Mutations in a nanobody modelled against a YdhG-like domain-containing protein

The binder covers a mostly helical surface of a YdhG-like domain-containing protein, where one helix runs beside the end of another and its adjoining loop. Gains and losses in binding are judged by computation, and all structures are likewise computed rather than measured.

Target: MDKGGINNPEENKSASMQIDKIIKEERTWKGEILIKIRKVINETDPRIYEEVKWKKPSNPAGIPVWSYNGIICFGNILKNSVRLTFPKGVKVVDQDGLFNSRMDSKTVRAVDYFENDTIDEKKLTSVILQIIDMNEKNALKKK

Starting nanobody: DVQLQASGGGSVQAGGSLRLSCVASQNISNFLAMGWYRQVPGSQRERVALILGDVKFYAGSVEGRFTISRDNAKNSIYLQMNNLKPEDSAVYYCRAYLDRWYWGQGTQVTVSS

The predicted pose of the binder on its target:
């Protein structure tokens, strides 16, 4: 009962507070991008919950993660971009061309957002909806 | 900007059927997604069925029993619910994405054993 199987409201609330802090301490356009991405993700399905993963000495705050029956995506603050990574991105039908990074990966796709980029909410929503369906179906198979 | 009006809820015995309707205030042919969600008190709303473009998704618990459909001429989507079970009892909400997400008001479905 560990790999996306437990949705603990108190741990999720704490993760959301940690993400609030990550965004607040990022006092650049990257923080604004994260706010917009987070809003689109969380509005896509009420069952999506937030986590913070991969805390390290080099990044003690960790990385924001959005999950439902497993990871949907996660957001890295990079030197020149904000990267939203989709571990199952290759399986998504991306007809409208959301993904612009990790295009040679066998499994992963990502979107690098740069200063002055707008968030294509429709394309992002479509990708997230597809991954939620995949995660739900995978969870049913393991039962 | 978009209003969604859900109807068709009611009470039925287990094994029965109901058909929910949702009428949109705008032309639904342009919507990215339309679907049905349900909520039991104390729980989050959960997706029951969704049309994304031309692809239909169903929750595992309703697959084979529920059918979502769309009638663009009537600006409506429907949820045909067959072989209803007590665990299907919930408030059902229509939801749609045009430029952002919109929720309709709920319609109560009650299935007695």
């Amino acid at each position: 009962m560990d790999k996306g199987g437990i949705n603990n409201p108190e741990e999720n609330k704490s993760a959301s507070m940690q993400i609030d802090k990550i965004i607040k301490e990022e006092r650049t356009w990257k923080g604004e991008i994260l706010i917009k991405i987070r809003k689109v993700i969380n509005e896509t399905d009420p069952r999506i919950y937030e986590e913070v993963k991969w805390k390290k000495p080099s990044n003690p705050a960790g990385i924001p993660v959005w999950s439902y029956n497993g990871i949907i995506c996660f957001g890295n603050i990079l030197k020149n971009s904000v990267r939203l990574t989709f571990p199952k991105g290759v399986k998504v039908v991306d007809q409208d061309g959301l993904f612009n990074s990790r295009m040679d990966s066998k499994t992963v796709r990502a979107v690098d957002y740069f200063e002055n980029d707008t968030i294509d909410e429709k394309k992002l929503t479509s990708v997230i909806l597809q991954i939620i369906d995949m995660n739900e179906k995978n969870a049913l198979k393991k039962k | 900007d978009v209003q969604l009006q859900a109807s068709g809820g009611g009470s039925v015995q287990a094994g029965g059927s109901l058909r929910l309707s949702c009428v949109a205030s705008q032309n639904i042919s342009n919507f990215l997604a339309m679907g049905w969600y349900r909520q039991v008190p104390g729980s989050q709303r959960e997706r029951v069925a969704l049309i994304l473009g031309d692809v239909k998704f169903y929750a595992g618990s309703v697959e084979g029993r529920f059918t979502i459909s769309r009638d663009n001429a009537k600006n409506s989507i429907y949820l045909q619910m067959n072989n209803l079970k007590p665990e299907d009892s919930a408030v059902y909400y229509c939801r749609a994405y045009l430029d952002r997400w919109y929720w309709g008001q709920g319609t109560q479905v009650t299935v007695s054993s």

Numbering is sequential along each chain, not by an antibody scheme. Each mutant is made from, and compared with, the best design so far, called the reference. Mutated residues are the binder's, and the residues they contact are the target's.

The first mutant combines L50->V, A59->E and W101->T. In CDR2, L50 rests on L129 and A59 grazes E136, while W101 in CDR3 lies across E43, T44, T125 and L129. This form of the binder is predicted to grip the target far less tightly. No reliable pose emerges, perhaps because threonine cannot span both helices as tryptophan does.

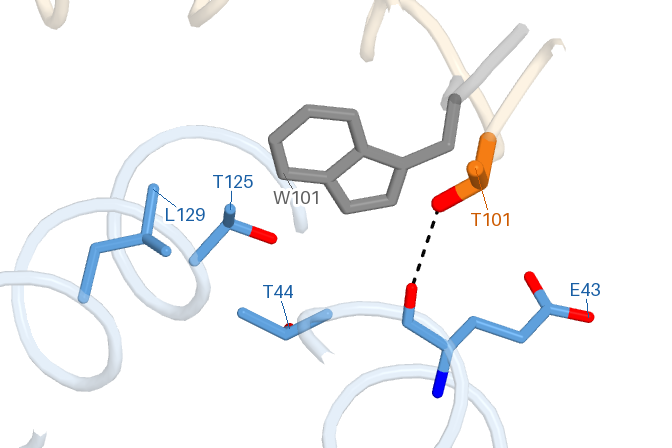
W101->T beside target E43, T44, T125 and L129, with the old side chain gray, the new one orange and target residues blue. Only one of the repeated predictions is pictured each time, with dashes for its possible hydrogen bonds; the text follows the consensus of the predictions, so the two can differ.

L50->A shortens the same leucine, and D99->H replaces a CDR3 residue that brushes E121. Judged against the reference, the pair confers greatly diminished predicted binding. The binder has no settled placement, and alanine may leave a gap over the hydrophobic L129.

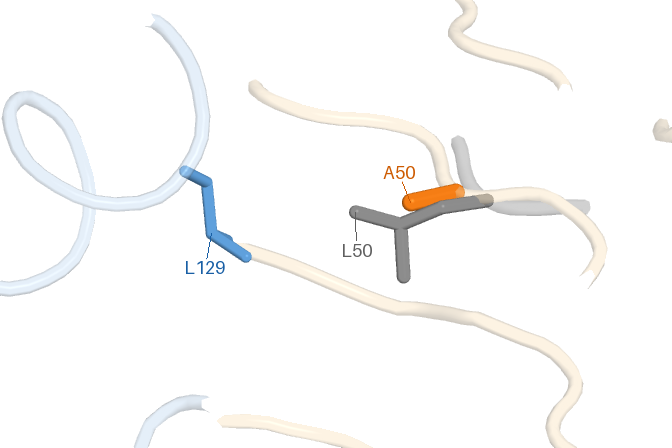
L50->A beside target L129.

L32->F and A33->F in CDR1 accompany R95->L in CDR3. L32 meets K122 and T125, A33 grazes L129, and R95 hydrogen-bonds to the backbone of E43 and T44. Once these mutations are made, the modelled interaction is severely undermined, leaving no trustworthy pose. Leucine cannot make those side-chain hydrogen bonds, and the added rings may crowd the helix.

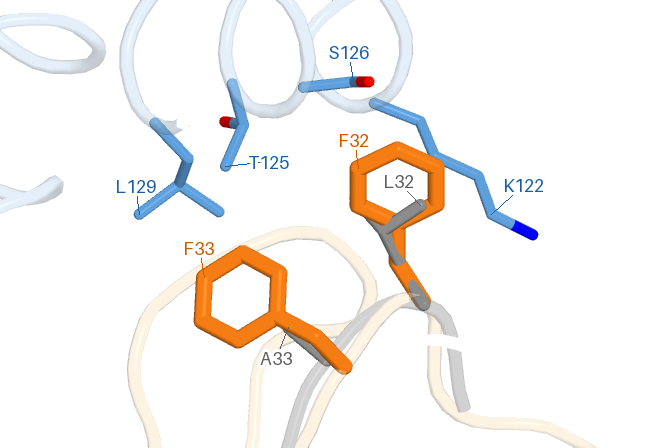
L32->F and A33->F, laid onto the reference pose, beside target K122, T125, S126 and L129.

Through L32->F, L50->F and R95->N, the binder is modified at its contacts with K122, T125, L129 and the E43–T44 backbone. Its computed affinity falls sharply and its position is uncertain. Asparagine can donate hydrogen bonds but probably lacks arginine's reach, and the phenylalanines may fit poorly.

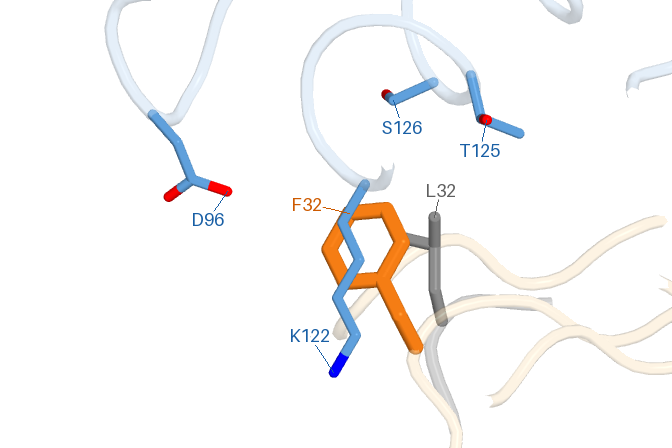
L32->F beside target D96, K122, T125 and S126.

R95->A and Y97->G remove the backbone-bonding arginine and a CDR3 ring that leans on K122. By the model's reckoning, this variant is a much weaker binder than the reference, with no dependable pose. Glycine may loosen the loop as well as forfeit the contact.

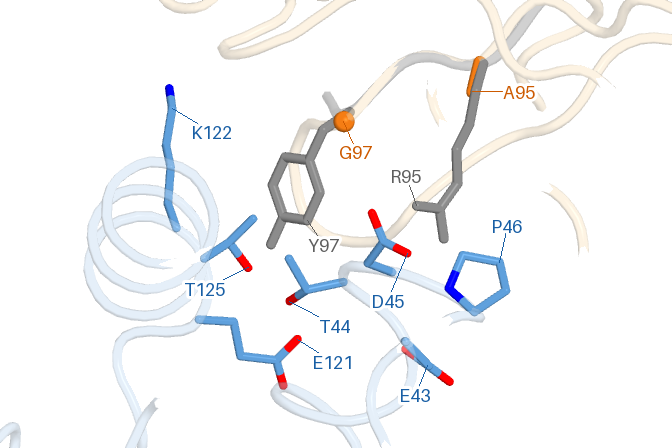
R95->A and Y97->G, laid onto the reference pose, beside target E43–P46, E121, K122 and T125.

Y97->F keeps the ring that meets K122, while M34->T and R100->E alter residues without steady target contacts. Once these are in the sequence, affinity is expected to be lower. The pose is unresolved, so the missing hydroxyl cannot be separated from indirect effects of the other mutations.

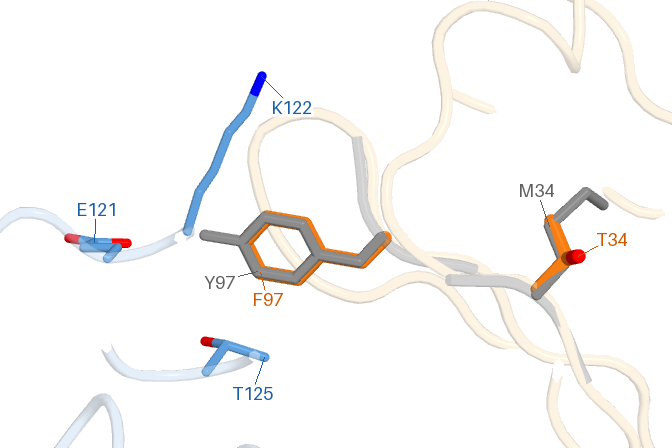
Y97->F and M34->T with target E121, K122 and T125.

L50->V, R95->V and Y97->L put aliphatic side chains at the contacts with L129, the E43–T44 backbone and K122. This form is predicted to hold the target much less tightly. No convincing complex forms, plausibly because packing and hydrogen bonding are given up together.

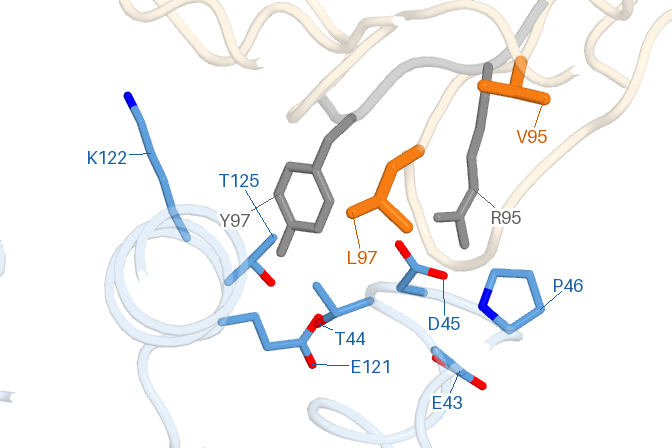
R95->V and Y97->L beside target E43–P46, E121, K122 and T125.

R95->L and D99->L exchange the charged residues at the E43–T44 backbone and near E121 for leucines. Against the reference, they confer far poorer modelled binding and no clear pose. Because D99 makes so little contact, the arginine is the likelier loss: its positive charge should suit the exposed carbonyls at a helix end.

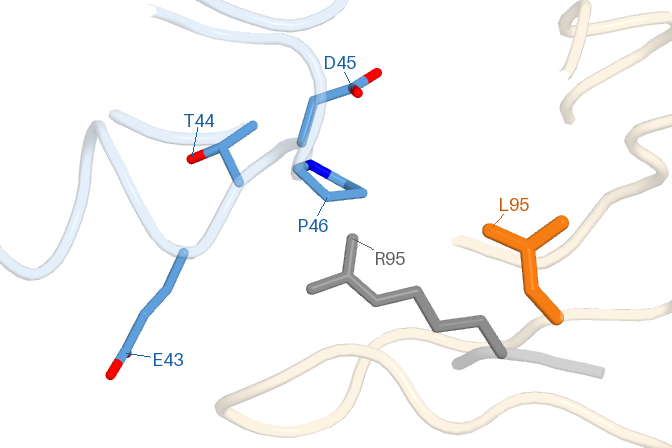
R95->L beside target E43, T44, D45 and P46.

A33->N, L52->V and D99->G alter a light contact with L129, a firmer CDR2 contact with the same residue, and the slight touch on E121. With these made, the predicted interaction is badly undermined and the placement is unreliable. A polar amide and a shorter valine may both cover L129 poorly.

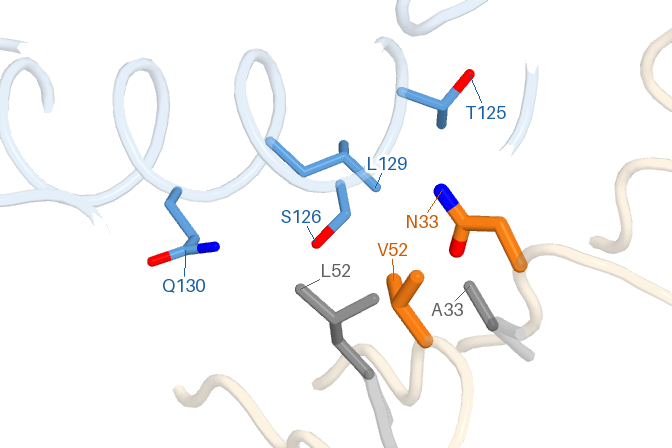
L52->V and A33->N beside target T125, S126, L129 and Q130.

G53->N, V55->T and Y58->M modify CDR2 residues that make no steady contact with the target. The binder's computed affinity rises sharply, and this mutant becomes the reference. N53 only grazes target Q95, M58 only grazes K137, and T55 still has no steady partner. These contacts do not explain the gain, though a change in loop shape might.

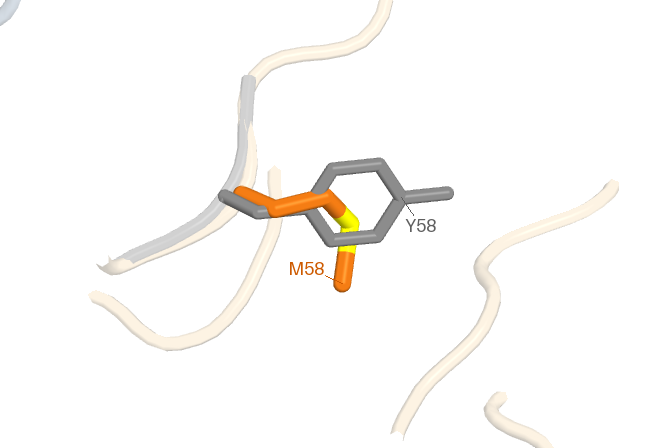
Y58->M, with no target residue close enough to be drawn.

L32->V, L50->P and L52->Q replace leucines that together cover K122, T125, S126 and L129. The model rates this variant a far weaker binder than the reference and cannot place it with confidence. Nonpolar coverage is probably lost, and proline may distort the binder's strand.

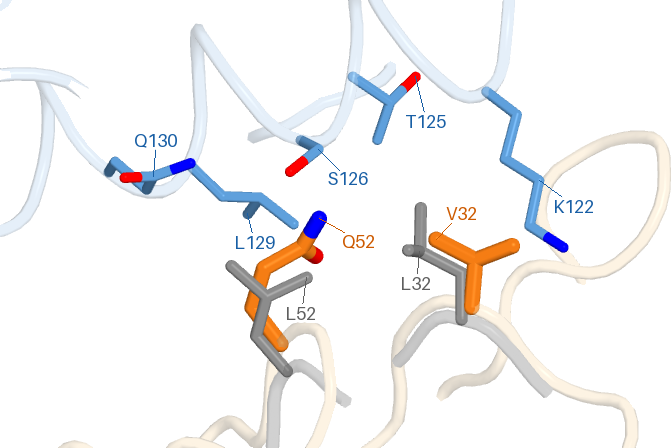
L52->Q and L32->V, laid onto the reference pose, beside target K122, T125, S126, L129 and Q130.

L52->F enlarges the residue on S126 and L129, and D99->N neutralizes the one near E121. With both in the sequence, predicted affinity is higher, and both are carried forward. F52 also reaches K122 and T125, while N99 has no steady contact. Binder F57 gains L129 and Q130, and binder E63 forms a salt bridge with K137, although binder L32, Y97 and W101 lose some packing. Broader coverage of the helix or relief of repulsion from E121 could be responsible.

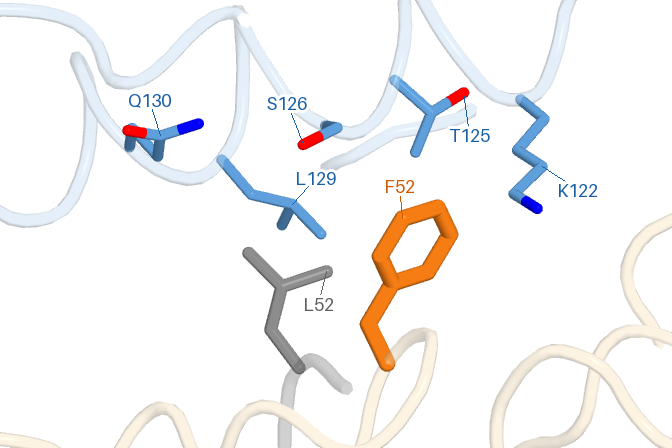
L52->F beside target K122, T125, S126, L129 and Q130.

F52->L, F57->K and M58->Y come next. F52 spans K122, T125, S126 and L129, F57 covers L129, Q130 and D133, and M58 brushes D133 and K137. This form is predicted to grip far less tightly. L52 keeps only L129, and Y58 has no steady contact. K57 makes a salt bridge with D133 but leaves L129 and Q130, and the bridge from binder E63 to K137 disappears. The new charge pair apparently cannot offset what is lost.

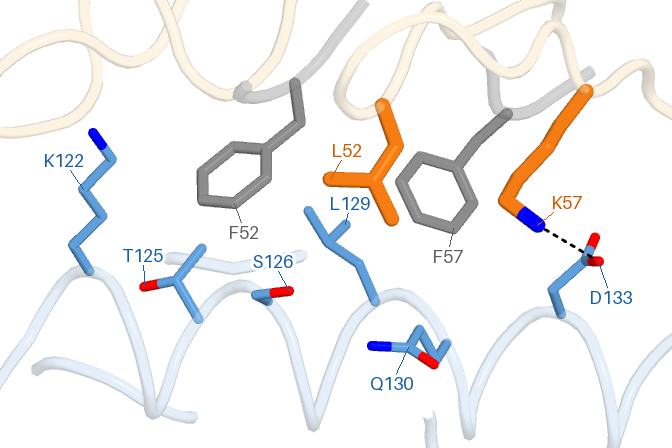
F52->L and F57->K beside target K122, T125, S126, L129, Q130 and D133.

F52->Q replaces that same broad helix contact, and W101->R removes a ring that now rests on E43. Judged against the reference, they confer much weaker computed binding, without a credible pose. Arginine could in principle pair with E43, but losing both aromatic surfaces probably matters more.

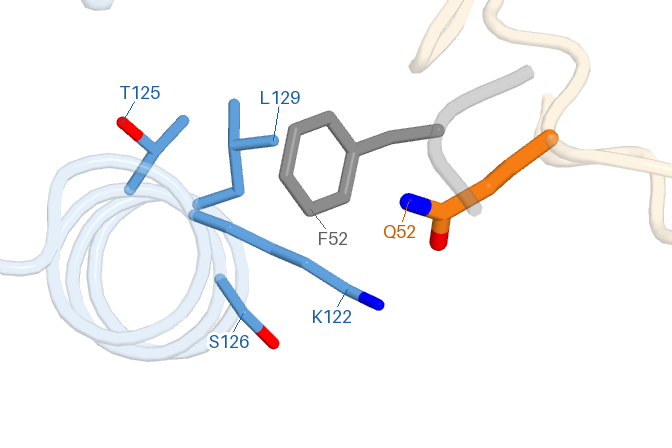
F52->Q, laid onto the reference pose, beside target K122, T125, S126 and L129.

F52->L and F57->L shrink the rings lying along the helix from K122 to D133, while T55->V restores a residue away from the contacts. Once they are made, the modelled interaction is strengthened, giving a new reference. L52 meets S126, L129 and Q130, and L57 meets D133. Binder L32 gains T125 and S126, and binder R47 packs against D133, although the E63 salt bridge and a hydrogen bond from binder Y97 to E121 are lost. The leucines may let their neighbours settle closer. F52->L also occurs in the mutant carrying K57 and Y58, so its companions probably account for the opposite outcomes.

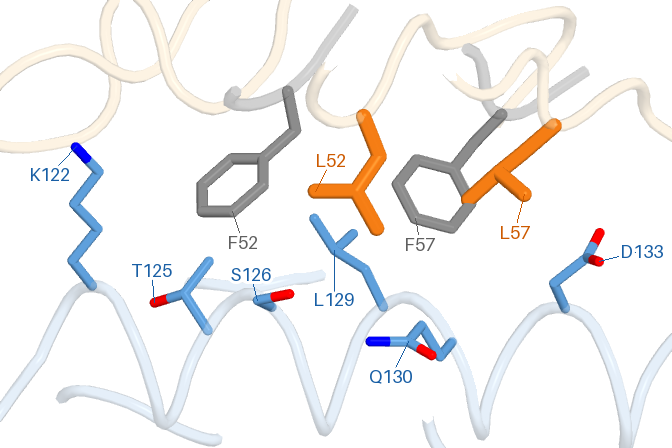
F52->L and F57->L beside target K122, T125, S126, L129, Q130 and D133.

L32->A, L57->N and M58->I modify the packing on K122, T125 and S126, the contact with D133, and the light touch on D133 and K137. Predicted affinity falls steeply, and no pose is well supported. Alanine is probably too short to reach the helix, and asparagine offers less nonpolar surface.

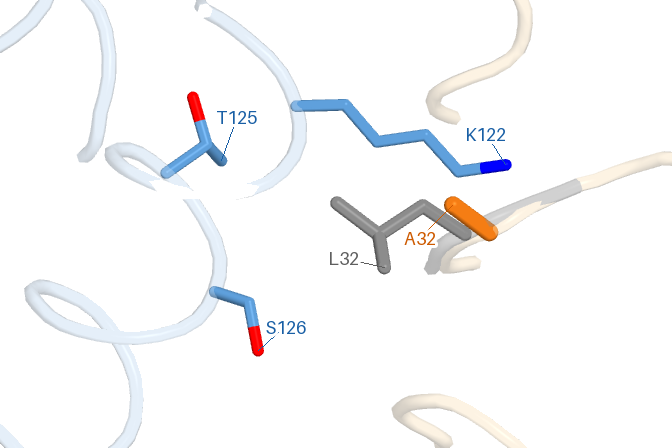
L32->A, laid onto the reference pose, beside target K122, T125 and S126.

N30->H, L52->I and R95->L alter a faint CDR1 contact with K122, the packing on S126, L129 and Q130, and the bonds to the E43–T44 backbone. By the model's reckoning, this is a far weaker binder, with an uncertain pose. Every mutant lacking R95 fares badly, so isoleucine cannot be singled out.

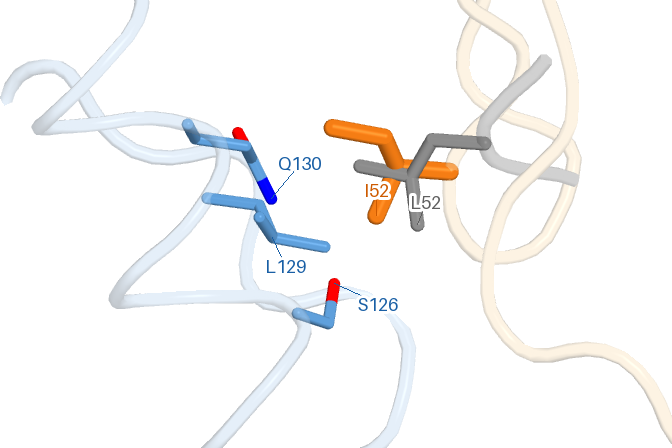
L52->I beside target S126, L129 and Q130.

L52->Q, L57->M and Y97->L replace residues that meet, respectively, S126, L129 and Q130; D133; and K122 and T125. With these in place, affinity is expected to be much lower. Q52 hydrogen-bonds to S126 but leaves L129 and Q130, which M57 takes up in place of D133. L97 keeps only T125, while binder L32 and W101 also lose contacts. The new hydrogen bond seems not to repay the thinner packing.

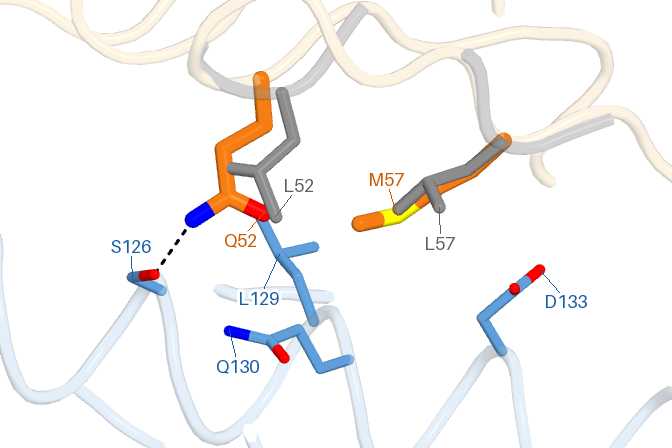
L52->Q and L57->M beside target S126, L129, Q130 and D133.

The best design overall carries G53->N, F57->L, Y58->M and D99->N, with positions 52 and 55 back at their original residues. It is predicted to bind far better than the start, with a confidently modelled interface.

Final nanobody: DVQLQASGGGSVQAGGSLRLSCVASQNISNFLAMGWYRQVPGSQRERVALILNDVKLMAGSVEGRFTISRDNAKNSIYLQMNNLKPEDSAVYYCRAYLNRWYWGQGTQVTVSS

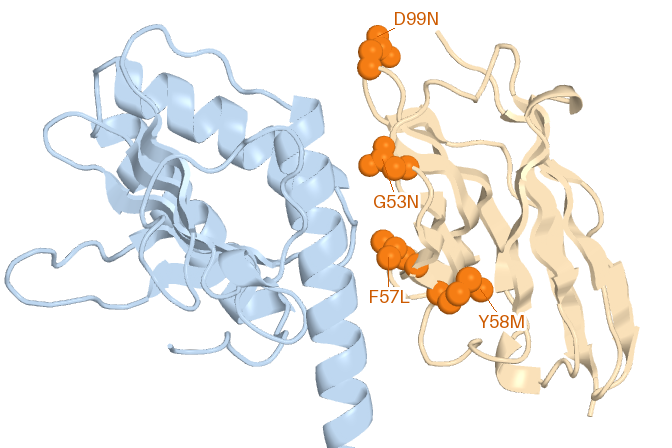
The final complex, with the target pale blue, the binder pale orange and side chains that differ from the start as orange spheres.

The predictions favor nonpolar coverage of the target helix from K122 to D133, centred on L129. On the binder, that means leucine at 32 and 50, leucine or phenylalanine at 52 and 57, tyrosine at 97, and tryptophan at 101 to bridge the helices. Polar contacts flank this patch: binder R95 bonds to the E43–T44 backbone, and binder R47 forms salt bridges with D133 and E136, despite lying near the target's own R47. Framework residues Q44, E46 and W103 hold the target loop at P46 and R47. N53, M58 and N99 are worth retaining, though their contacts explain little.

The predictions disfavor replacing R95, shrinking L32, L50, Y97 or W101, adding rings at 32 or 50, and putting polar side chains at 52 or 57, even where these gain a hydrogen bond or salt bridge. Because every mutant carries several mutations, these preferences are inferred from combinations.